# Substitutions in an antibody Fv against dynein light chain roadblock

The target is roadblock, a small light chain of the dynein motor complex, here from Bilateria. The antibody is modelled against a site where loops meet neighbouring strands and helices, presenting exposed backbone among polar and hydrophobic side chains.

Target sequence: MSQEVEETLKRIQSHKGVVGTIVVNNEGIPVKSTLDNTTTVQYAGLMSQLADKARSVVRDLDPSNDMTFLRVRSKKHEIMVAPDKDFILIVIQNPTD

Starting Fv: VH: QVQLVQSGAEVKKPGASVKVSCKASGYTFTSYAMHWVRQAPGQGLEWMGYIRAGLDETKYNEKFKGKATMTSDTSASTAYMELSSLRSDDTAVYYCARQSDIGSGLGYWGQGTTVTVSS VL: DIVMTQSPSTLSASVGDRVTITCKASQSISDYLAWYQQKPGKAPKLLISDATSLESGVPSRFSGSGSGTEFTLTISSLQPDDFATYFCQQLFDAPYTFGQGTKLEIK

Computed backbone of the complex, before any changes:
């Protein structure tokens, strides 16, 4: 379980443009990260809250639907949040043009 | 095969500056923080700061603010540390070190750059 | 700043001995602790990350334990190649401070 999570993080982190990868549990607590502790806690908390709201919106619009991932692009970065059954994956990457 | 190759030894007089380089290869430079660590002769290790080019983020040990300036050139996959207003107690080996892929630790180290400050 | 205190400062032991080095943090750092080995004239080498995780290529006679404020590096059967200075480092909160080091001398 922990080894599978680490292998997944290494694979994602090797992709071009990825600058950070965080795995959080379903309570929003970081399990593993490629970022320092302070940055990890900040991203995990904020993005988990945003993802929870986005999931609710998708289900409110169509109760038979489910959010599969959320992508937020800003001037400096793109943040992807992908729920998995046991975890939430957060990937920070450079925006591609 | 992550490799960090640092610039060569420097001998400087008090009051001068020096710029140490750390050329990275074998990984995507923007994906990981580059740390700087110093070791004065016969002493332990001292964390100076890091630069994370991918997040445009620099973090300094307060002790070295104003002394050290960390920059990078992403197109050259190279990190730099400039030391200003050198004093004899700045004599040390300066290492660049990349964070580990996962977990807490500095997994990859340059060979070190000796900076000697003498009159 | 989080202070990391290592003990002992110097340790003498024989090949085959089990040796233990302790690192204490001035506040809880969870498991955000690394152990390094450094030989004279060389850069440090990461042995253990996250207090207990053995790095790839590091011999299994090295192990780490602890969490919170007290951490231990153990070498189960000392080899001649293990003569070195050992450092811990906390990576919980900046500045990411090192312990003062433990010099391991082989009798």

All structures and effects on binding are computed, not measured. Antibody residues carry HC or LC for the heavy or light chain, and unprefixed residues are the target's. Numbering runs sequentially along each chain, not by an antibody scheme.

At the start, HC Ser31 and HC Tyr32 meet target Gln13, while HC Tyr50 and HC Lys59 engage Asp36. HC Arg52 rests on Leu35, HC Leu55 on Val19 and His77, and LC Tyr32 on Asn37. CDR-H3 reaches Thr34 and the stretch from Glu6 to Lys10. Each trial is compared with the baseline, the best design up to that point.

## Trial 1: HC Q99L

HC Q99L is predicted to destabilize the complex greatly. HC Gln99, in CDR-H3, hydrogen-bonds to the backbone of target Thr34, which a leucine side chain cannot do. This baseline may depend on that bond, although the variant cannot be placed reliably enough to check.

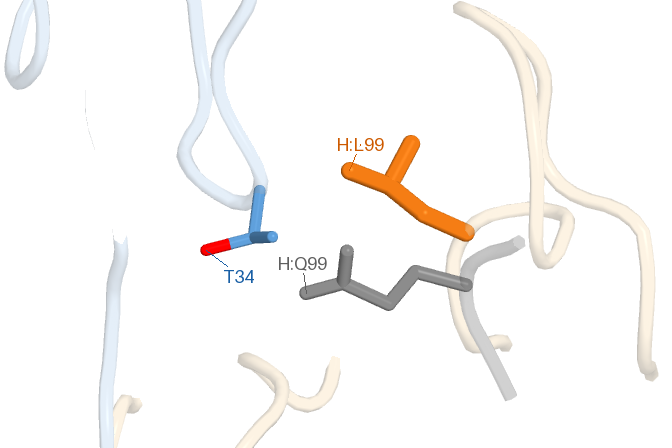
HC Q99L beside target Thr34, with the old side chain gray, the new one orange and the target blue. Throughout, dashed lines are the polar contacts of just the one model drawn; the text follows the consensus of the predictions, so the two can differ.

## Trial 2: HC Q99K + HC I102K

The calculation strongly disfavors these two lysines. They replace the Thr34 backbone partner and HC Ile102, which lies against target Glu6, Leu9 and Lys10. Positive charge near Lys10 could be costly, but the variant's geometry is uncertain.

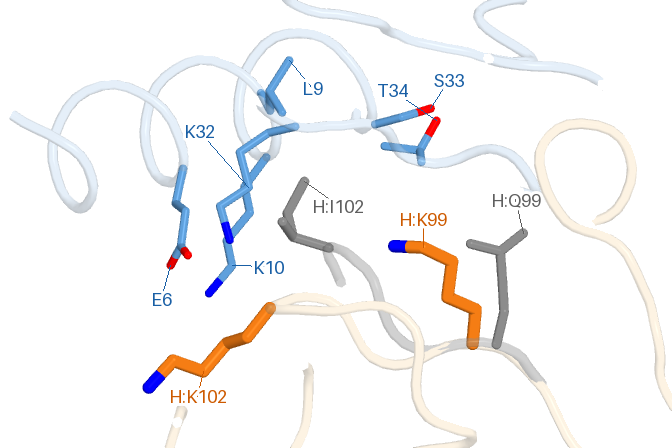
HC Q99K + HC I102K laid onto the earlier pose, near target Glu6, Leu9, Lys10 and Thr34.

## Trial 3: HC T28N + HC T30I

With this CDR-H1 pair, the modelled interface improves. HC Thr28 has no consistent partner, whereas the asparagine brushes the target loop from His15 to Val18. HC Thr30 only grazes Val19 and Asn94, but the isoleucine settles against Gly17. A glycine leaves room for a hydrophobic side chain to approach the backbone, which may help, though neither substitution is tested alone. Both enter the baseline.

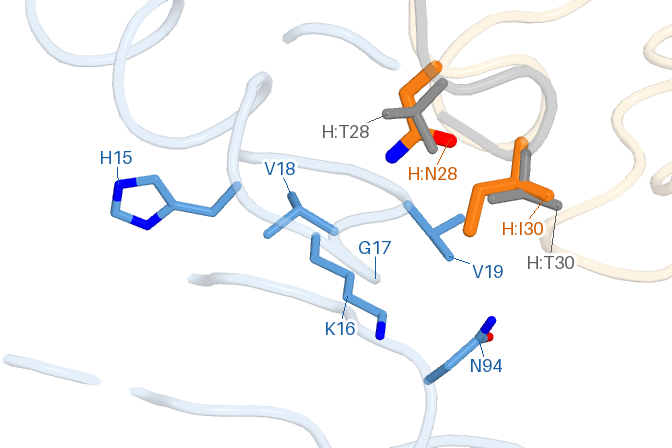
HC T28N + HC T30I with target His15 through Val19 and Asn94.

## Trial 4: HC Y32A + LC D50E

The modelled interface deteriorates sharply with this pair. Alanine removes the HC Tyr32 ring from target Gln13, and glutamate lengthens LC Asp50, the CDR-L2 salt-bridge partner of target Lys32. No dependable arrangement emerges, and either change could be responsible.

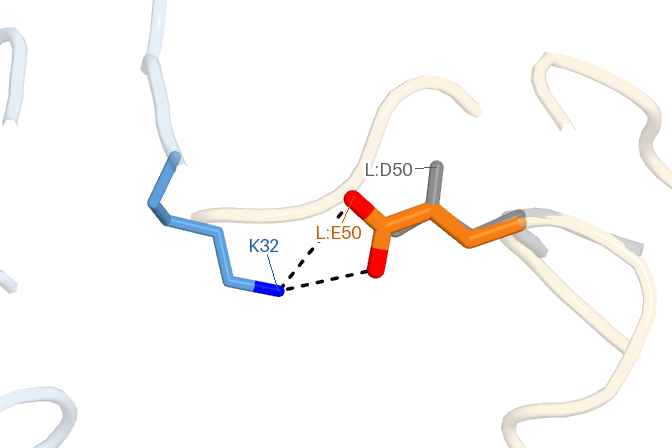
LC D50E beside target Lys32.

## Trial 5: HC E57L + HC I102K

This combination is heavily disfavored by the calculation. Removing HC Glu57 from CDR-H2 should relieve repulsion with target Asp36, but the lysine replaces an isoleucine nestled among Glu6, Leu9, Lys10 and Lys32. HC I102K is shared with trial 2 and is therefore a suspect, though neither variant isolates it or gives a trustworthy structure.

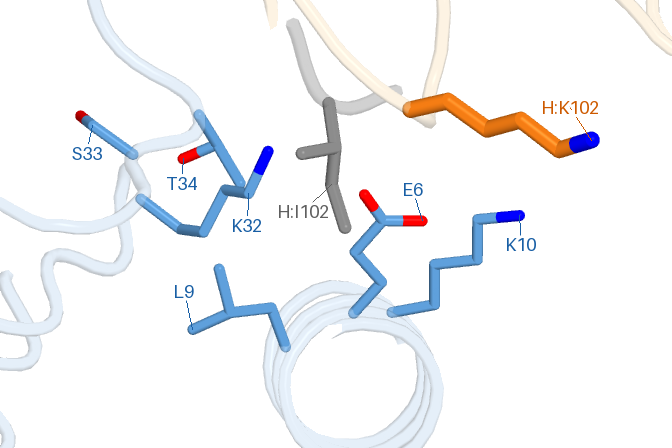
HC I102K superimposed on the earlier pose, with target Glu6, Leu9, Lys10 and Lys32.

## Trial 6: HC I30E + HC G54F

A large destabilization is predicted for this pair. Glutamate puts a charge where HC Ile30 covers target Gly17. Phenylalanine adds bulk at HC Gly54, whose backbone hydrogen-bonds to His77. Charge burial and crowding of CDR-H2 are both plausible, but the new contacts cannot be assigned.

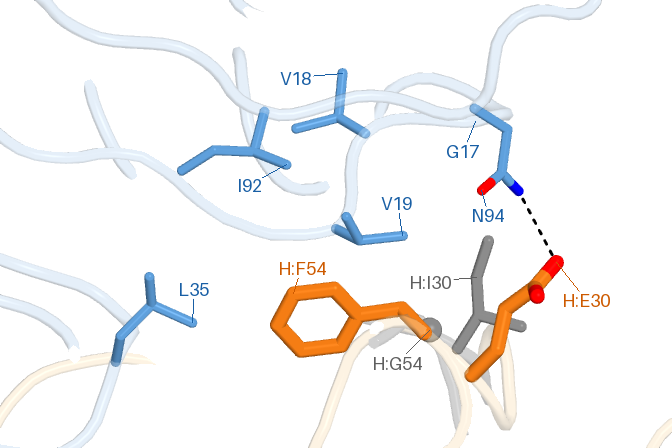
HC I30E + HC G54F near target Gly17, Val19, Leu35 and Ile92.

## Trial 7: HC Y32R

HC Y32R is disfavored by the calculation. The tyrosine leans on target Gln13, while the arginine hydrogen-bonds to it and lies against Thr34. HC Asn28 and HC Ile30 also gain contacts, but HC Ser31 loses its hold on Gln13 and the Val18 backbone. The rearrangement of CDR-H1 apparently costs more than the new contacts return.

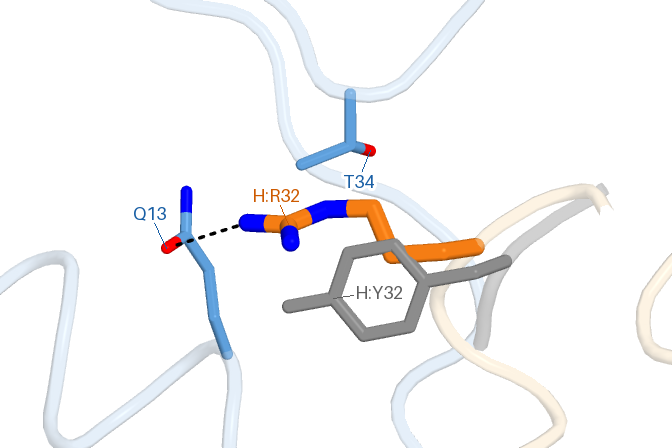
HC Y32R with target Gln13 and Thr34.

## Trial 8: HC I30T + HC I102E

Together these substitutions are predicted to destabilize the complex severely. Two isoleucines become polar, one over target Gly17 and the other against Glu6, Leu9, Lys10 and Lys32. Lost hydrophobic packing may explain the result on this baseline, but the model leaves the variant's position unresolved.

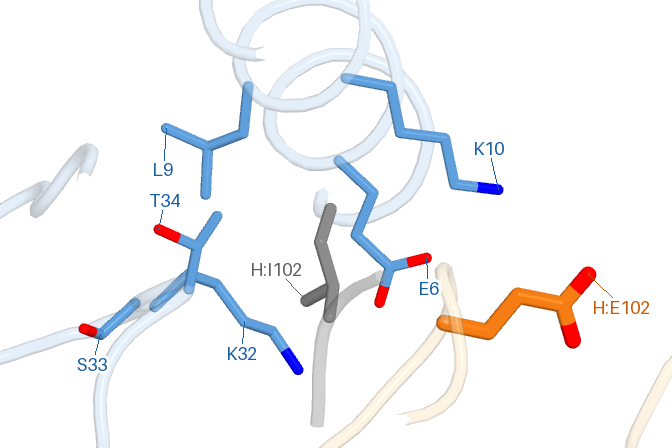
HC I102E laid onto the earlier pose, near target Glu6, Leu9, Lys10 and Lys32.

## Trial 9: HC D101N + LC Y32F

The modelled interface deteriorates with these conservative substitutions. HC Asp101, which skims target Lys10 and Thr34, loses its charge. LC Tyr32, in CDR-L1, loses the hydroxyl available for its hydrogen bond to Asn37. Either loss could matter, and there is no reliable structure to consult.

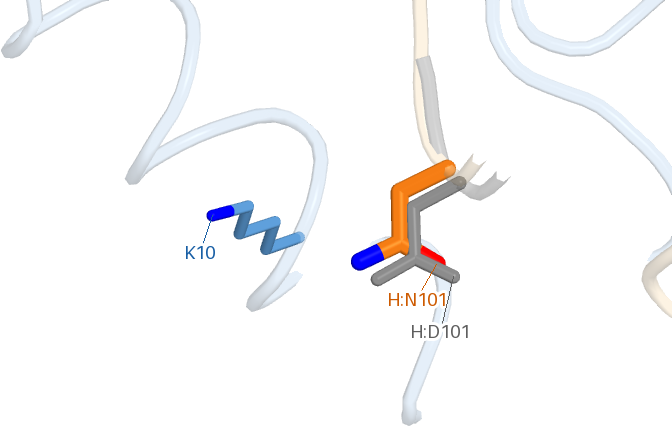
HC D101N beside target Lys10.

## Trial 10: HC Q99L

Repeated on the current baseline, HC Q99L is again strongly disfavored by the calculation. The glutamine's bond to the target Thr34 backbone is forfeited, and the variant's placement is uncertain. The CDR-H1 substitutions evidently do not compensate.

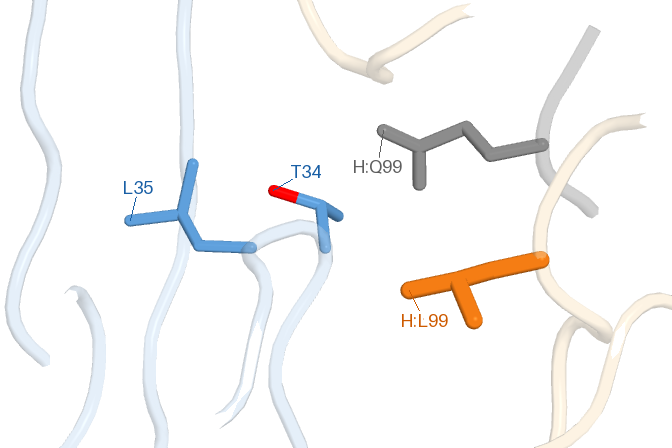
HC Q99L with target Thr34 and Leu35.

## Trial 11: HC R52H + LC L91N + LC A94T

This triple substitution is predicted to stabilize the complex. In CDR-H2, HC Arg52 lies on target Leu35 and forms a salt bridge with Asp36. The shorter histidine instead sits against Val19 and hydrogen-bonds to its backbone. In CDR-L3, LC Asn91 grazes Asn37 as the leucine does, and LC Thr94 just reaches Thr38.

Elsewhere, HC Tyr50 adds contacts with Asp36 and Thr39, and HC Tyr32 meets Thr34. HC Gln99 gives up its Thr34 backbone bond, and HC Ile102 leaves Leu9. The histidine changes contacts most visibly, but its contribution is not isolated. All three substitutions are carried forward.

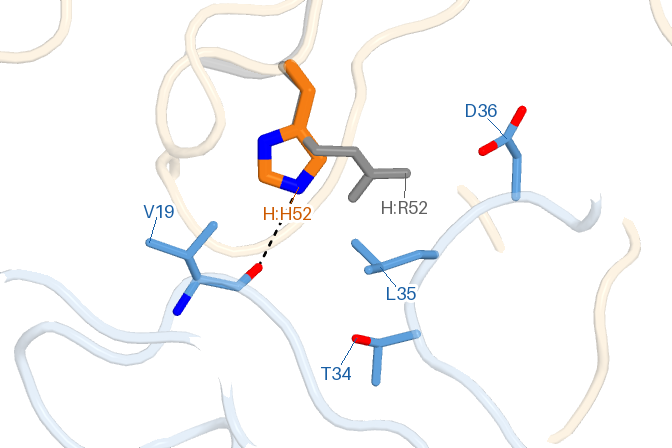
HC R52H among target Val19, Thr34, Leu35 and Asp36.

## Trial 12: HC I30T + HC Q99D

Predicted stability is essentially unchanged by this pair. HC Thr30 trades packing on target Gly17 for a faint contact with Val19. HC Gln99, now bonded to the Ser33 backbone and resting on Thr34, becomes an aspartate that scarcely reaches Asp36. New contacts from HC Ile102 to Leu9 and LC Asp93 to Thr38 may offset the losses. The baseline stays as it is.

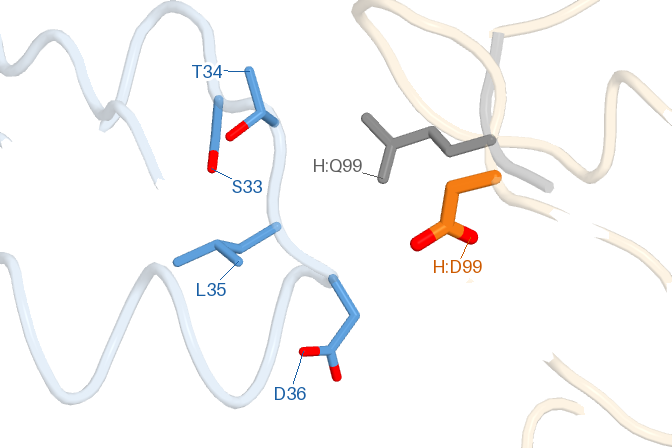
HC Q99D alongside target Ser33 through Asp36.

## Trial 13: HC Q99L + HC I102E

The calculation favors this pair. HC Leu99 drops the bond to the target Ser33 backbone and lightly touches Thr34, Leu35 and Asp36. HC Glu102 only brushes Lys32, whose hydrogen bond passes from the backbone of HC Ile102 to that of HC Asp101. HC Asn28 gains bonds to the His15 and Lys16 backbone, while contacts with Gln13 and the HC Lys59 salt bridge to Asp36 are lost.

Both substitutions appear in strongly disfavored variants earlier. A reasonable inference is that the shifted interface from trial 11 no longer relies on the original CDR-H3 contacts. Both join the baseline.

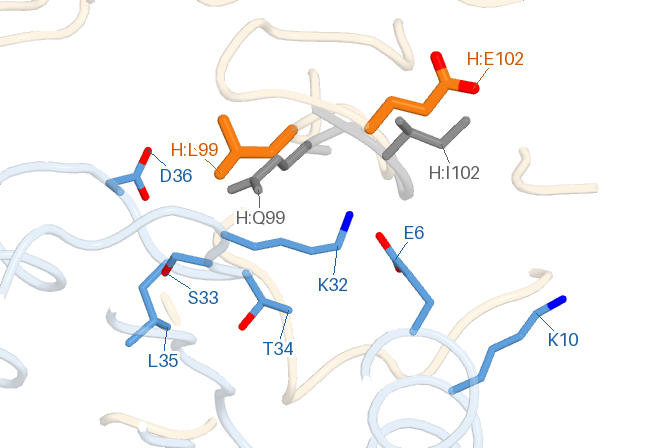
HC Q99L + HC I102E with target Glu6, Lys10 and Lys32 through Asp36.

## Trial 14: HC E57K

The modelled interface improves with HC E57K. Glutamate and lysine both hydrogen-bond to target Thr39, and nearby HC Leu55 gains packing against Ile92. The glutamate lies close to Asp36 in the starting model, so a positive charge probably suits this neighbourhood better, although no new salt bridge appears. The lysine is kept.

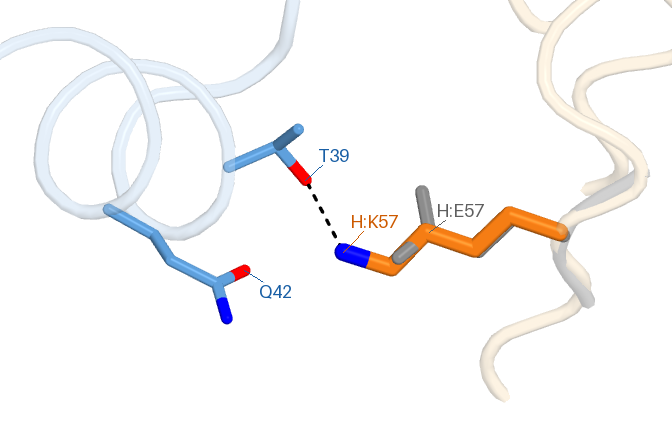
HC E57K near target Thr39 and Gln42.

## Trial 15: HC H52M + HC D56Y + LC T94L

These three substitutions are predicted to destabilize the complex greatly. HC Met52 lies against target Leu35, Asp36 and Thr39 but cannot make the histidine's bond to the Val19 backbone. HC Tyr56 exchanges a salt bridge with Lys76 for packing on His77, and LC Leu94 remains peripheral. HC Ile30, HC Leu55 and LC Tyr96 also lose contacts. The added hydrophobic surface seems a poor replacement for specific polar partners.

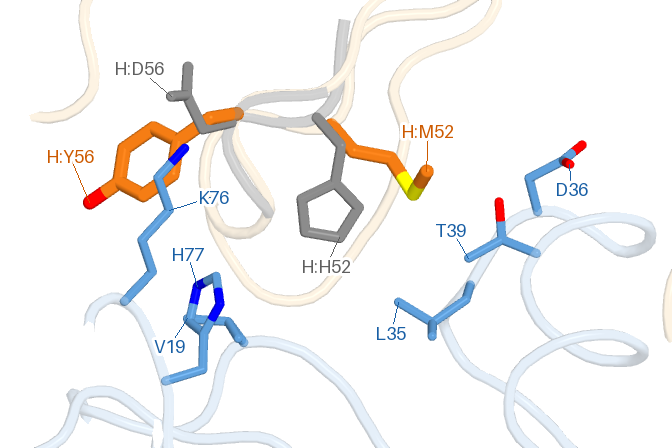
HC H52M + HC D56Y with target Val19, Leu35, Asp36, Thr39, Lys76 and His77.

## Trial 16: HC G54V + HC D101A

Here the modelled interface deteriorates sharply. HC Val54 contacts target Val19 but loses the glycine's backbone bond to His77, and HC Ala101 loses the backbone bond to Lys32. Bonds from HC Lys57 to Thr39 and LC Tyr96 to Thr38 also disappear. Such scattered losses suggest that the loops or the whole Fv have shifted.

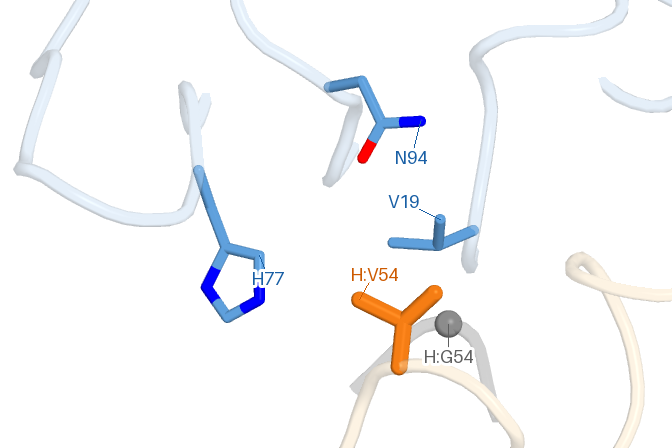
HC G54V near target Val19, His77 and Asn94.

## Trial 17: HC N28S + HC G107N

The calculation is indifferent to this pair. HC Asn28 bonds to the backbone of target His15, Lys16 and Val18, whereas serine merely grazes Val18. HC position 107, in CDR-H3, has no stable contact either way. The contacts do not explain why losing those bonds costs so little. The baseline is retained.

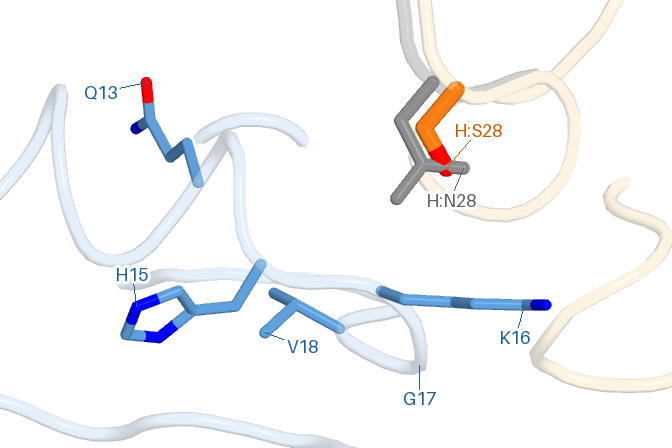
HC N28S beside target Gln13 and His15 through Val18.

## The resulting design

The best design comes from trial 14 and is predicted to form a far more stable complex than the starting Fv. It carries HC T28N + T30I + R52H + E57K + Q99L + I102E and LC L91N + A94T.

Final Fv: VH: QVQLVQSGAEVKKPGASVKVSCKASGYNFISYAMHWVRQAPGQGLEWMGYIHAGLDKTKYNEKFKGKATMTSDTSASTAYMELSSLRSDDTAVYYCARLSDEGSGLGYWGQGTTVTVSS VL: DIVMTQSPSTLSASVGDRVTITCKASQSISDYLAWYQQKPGKAPKLLISDATSLESGVPSRFSGSGSGTEFTLTISSLQPDDFATYFCQQNFDTPYTFGQGTKLEIK

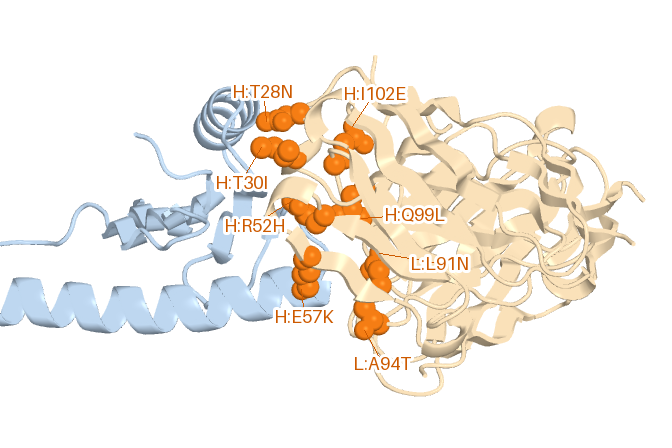
The final complex, with the target pale blue, the Fv pale orange and side chains that differ from the start as orange spheres.

## What this target wants from a binder

The predictions favor close packing combined with hydrogen bonds to the exposed backbone from target His15 to Val19. Hydrophobic HC Ile30 covers Gly17 and Val19, while polar HC Asn28, HC Ser31 and HC His52 supply the bonds. HC positions 28 and 30 show some tolerance, at least in paired substitutions.

From Thr34 to Thr39, the favored model relies on aromatic residues. HC Tyr32 meets Thr34, HC Tyr50 and LC Tyr96 hydrogen-bond to Asp36 and nearby threonines, and LC Tyr32 and the LC Phe92 backbone engage Asn37. HC Leu55 and HC Leu99 cover Leu35, and lysine is preferred to glutamate at HC position 57. HC Gly54, acidic HC Asp56 and the HC Asp101 backbone hold His77, Lys76 and Lys32, respectively.

The calculations argue against arginine at HC position 32. With less certainty, because the substitutions come in combinations, they disfavor alanine there, bulk at HC 54, lysine at HC 102, hydrophobic replacements at HC 52 and 56, and loss of HC Asp101. Leucine at HC 99 and glutamate at HC 102 are favored only as a pair on the later baseline, so predicted preferences in CDR-H3 need rechecking whenever the surrounding loops change.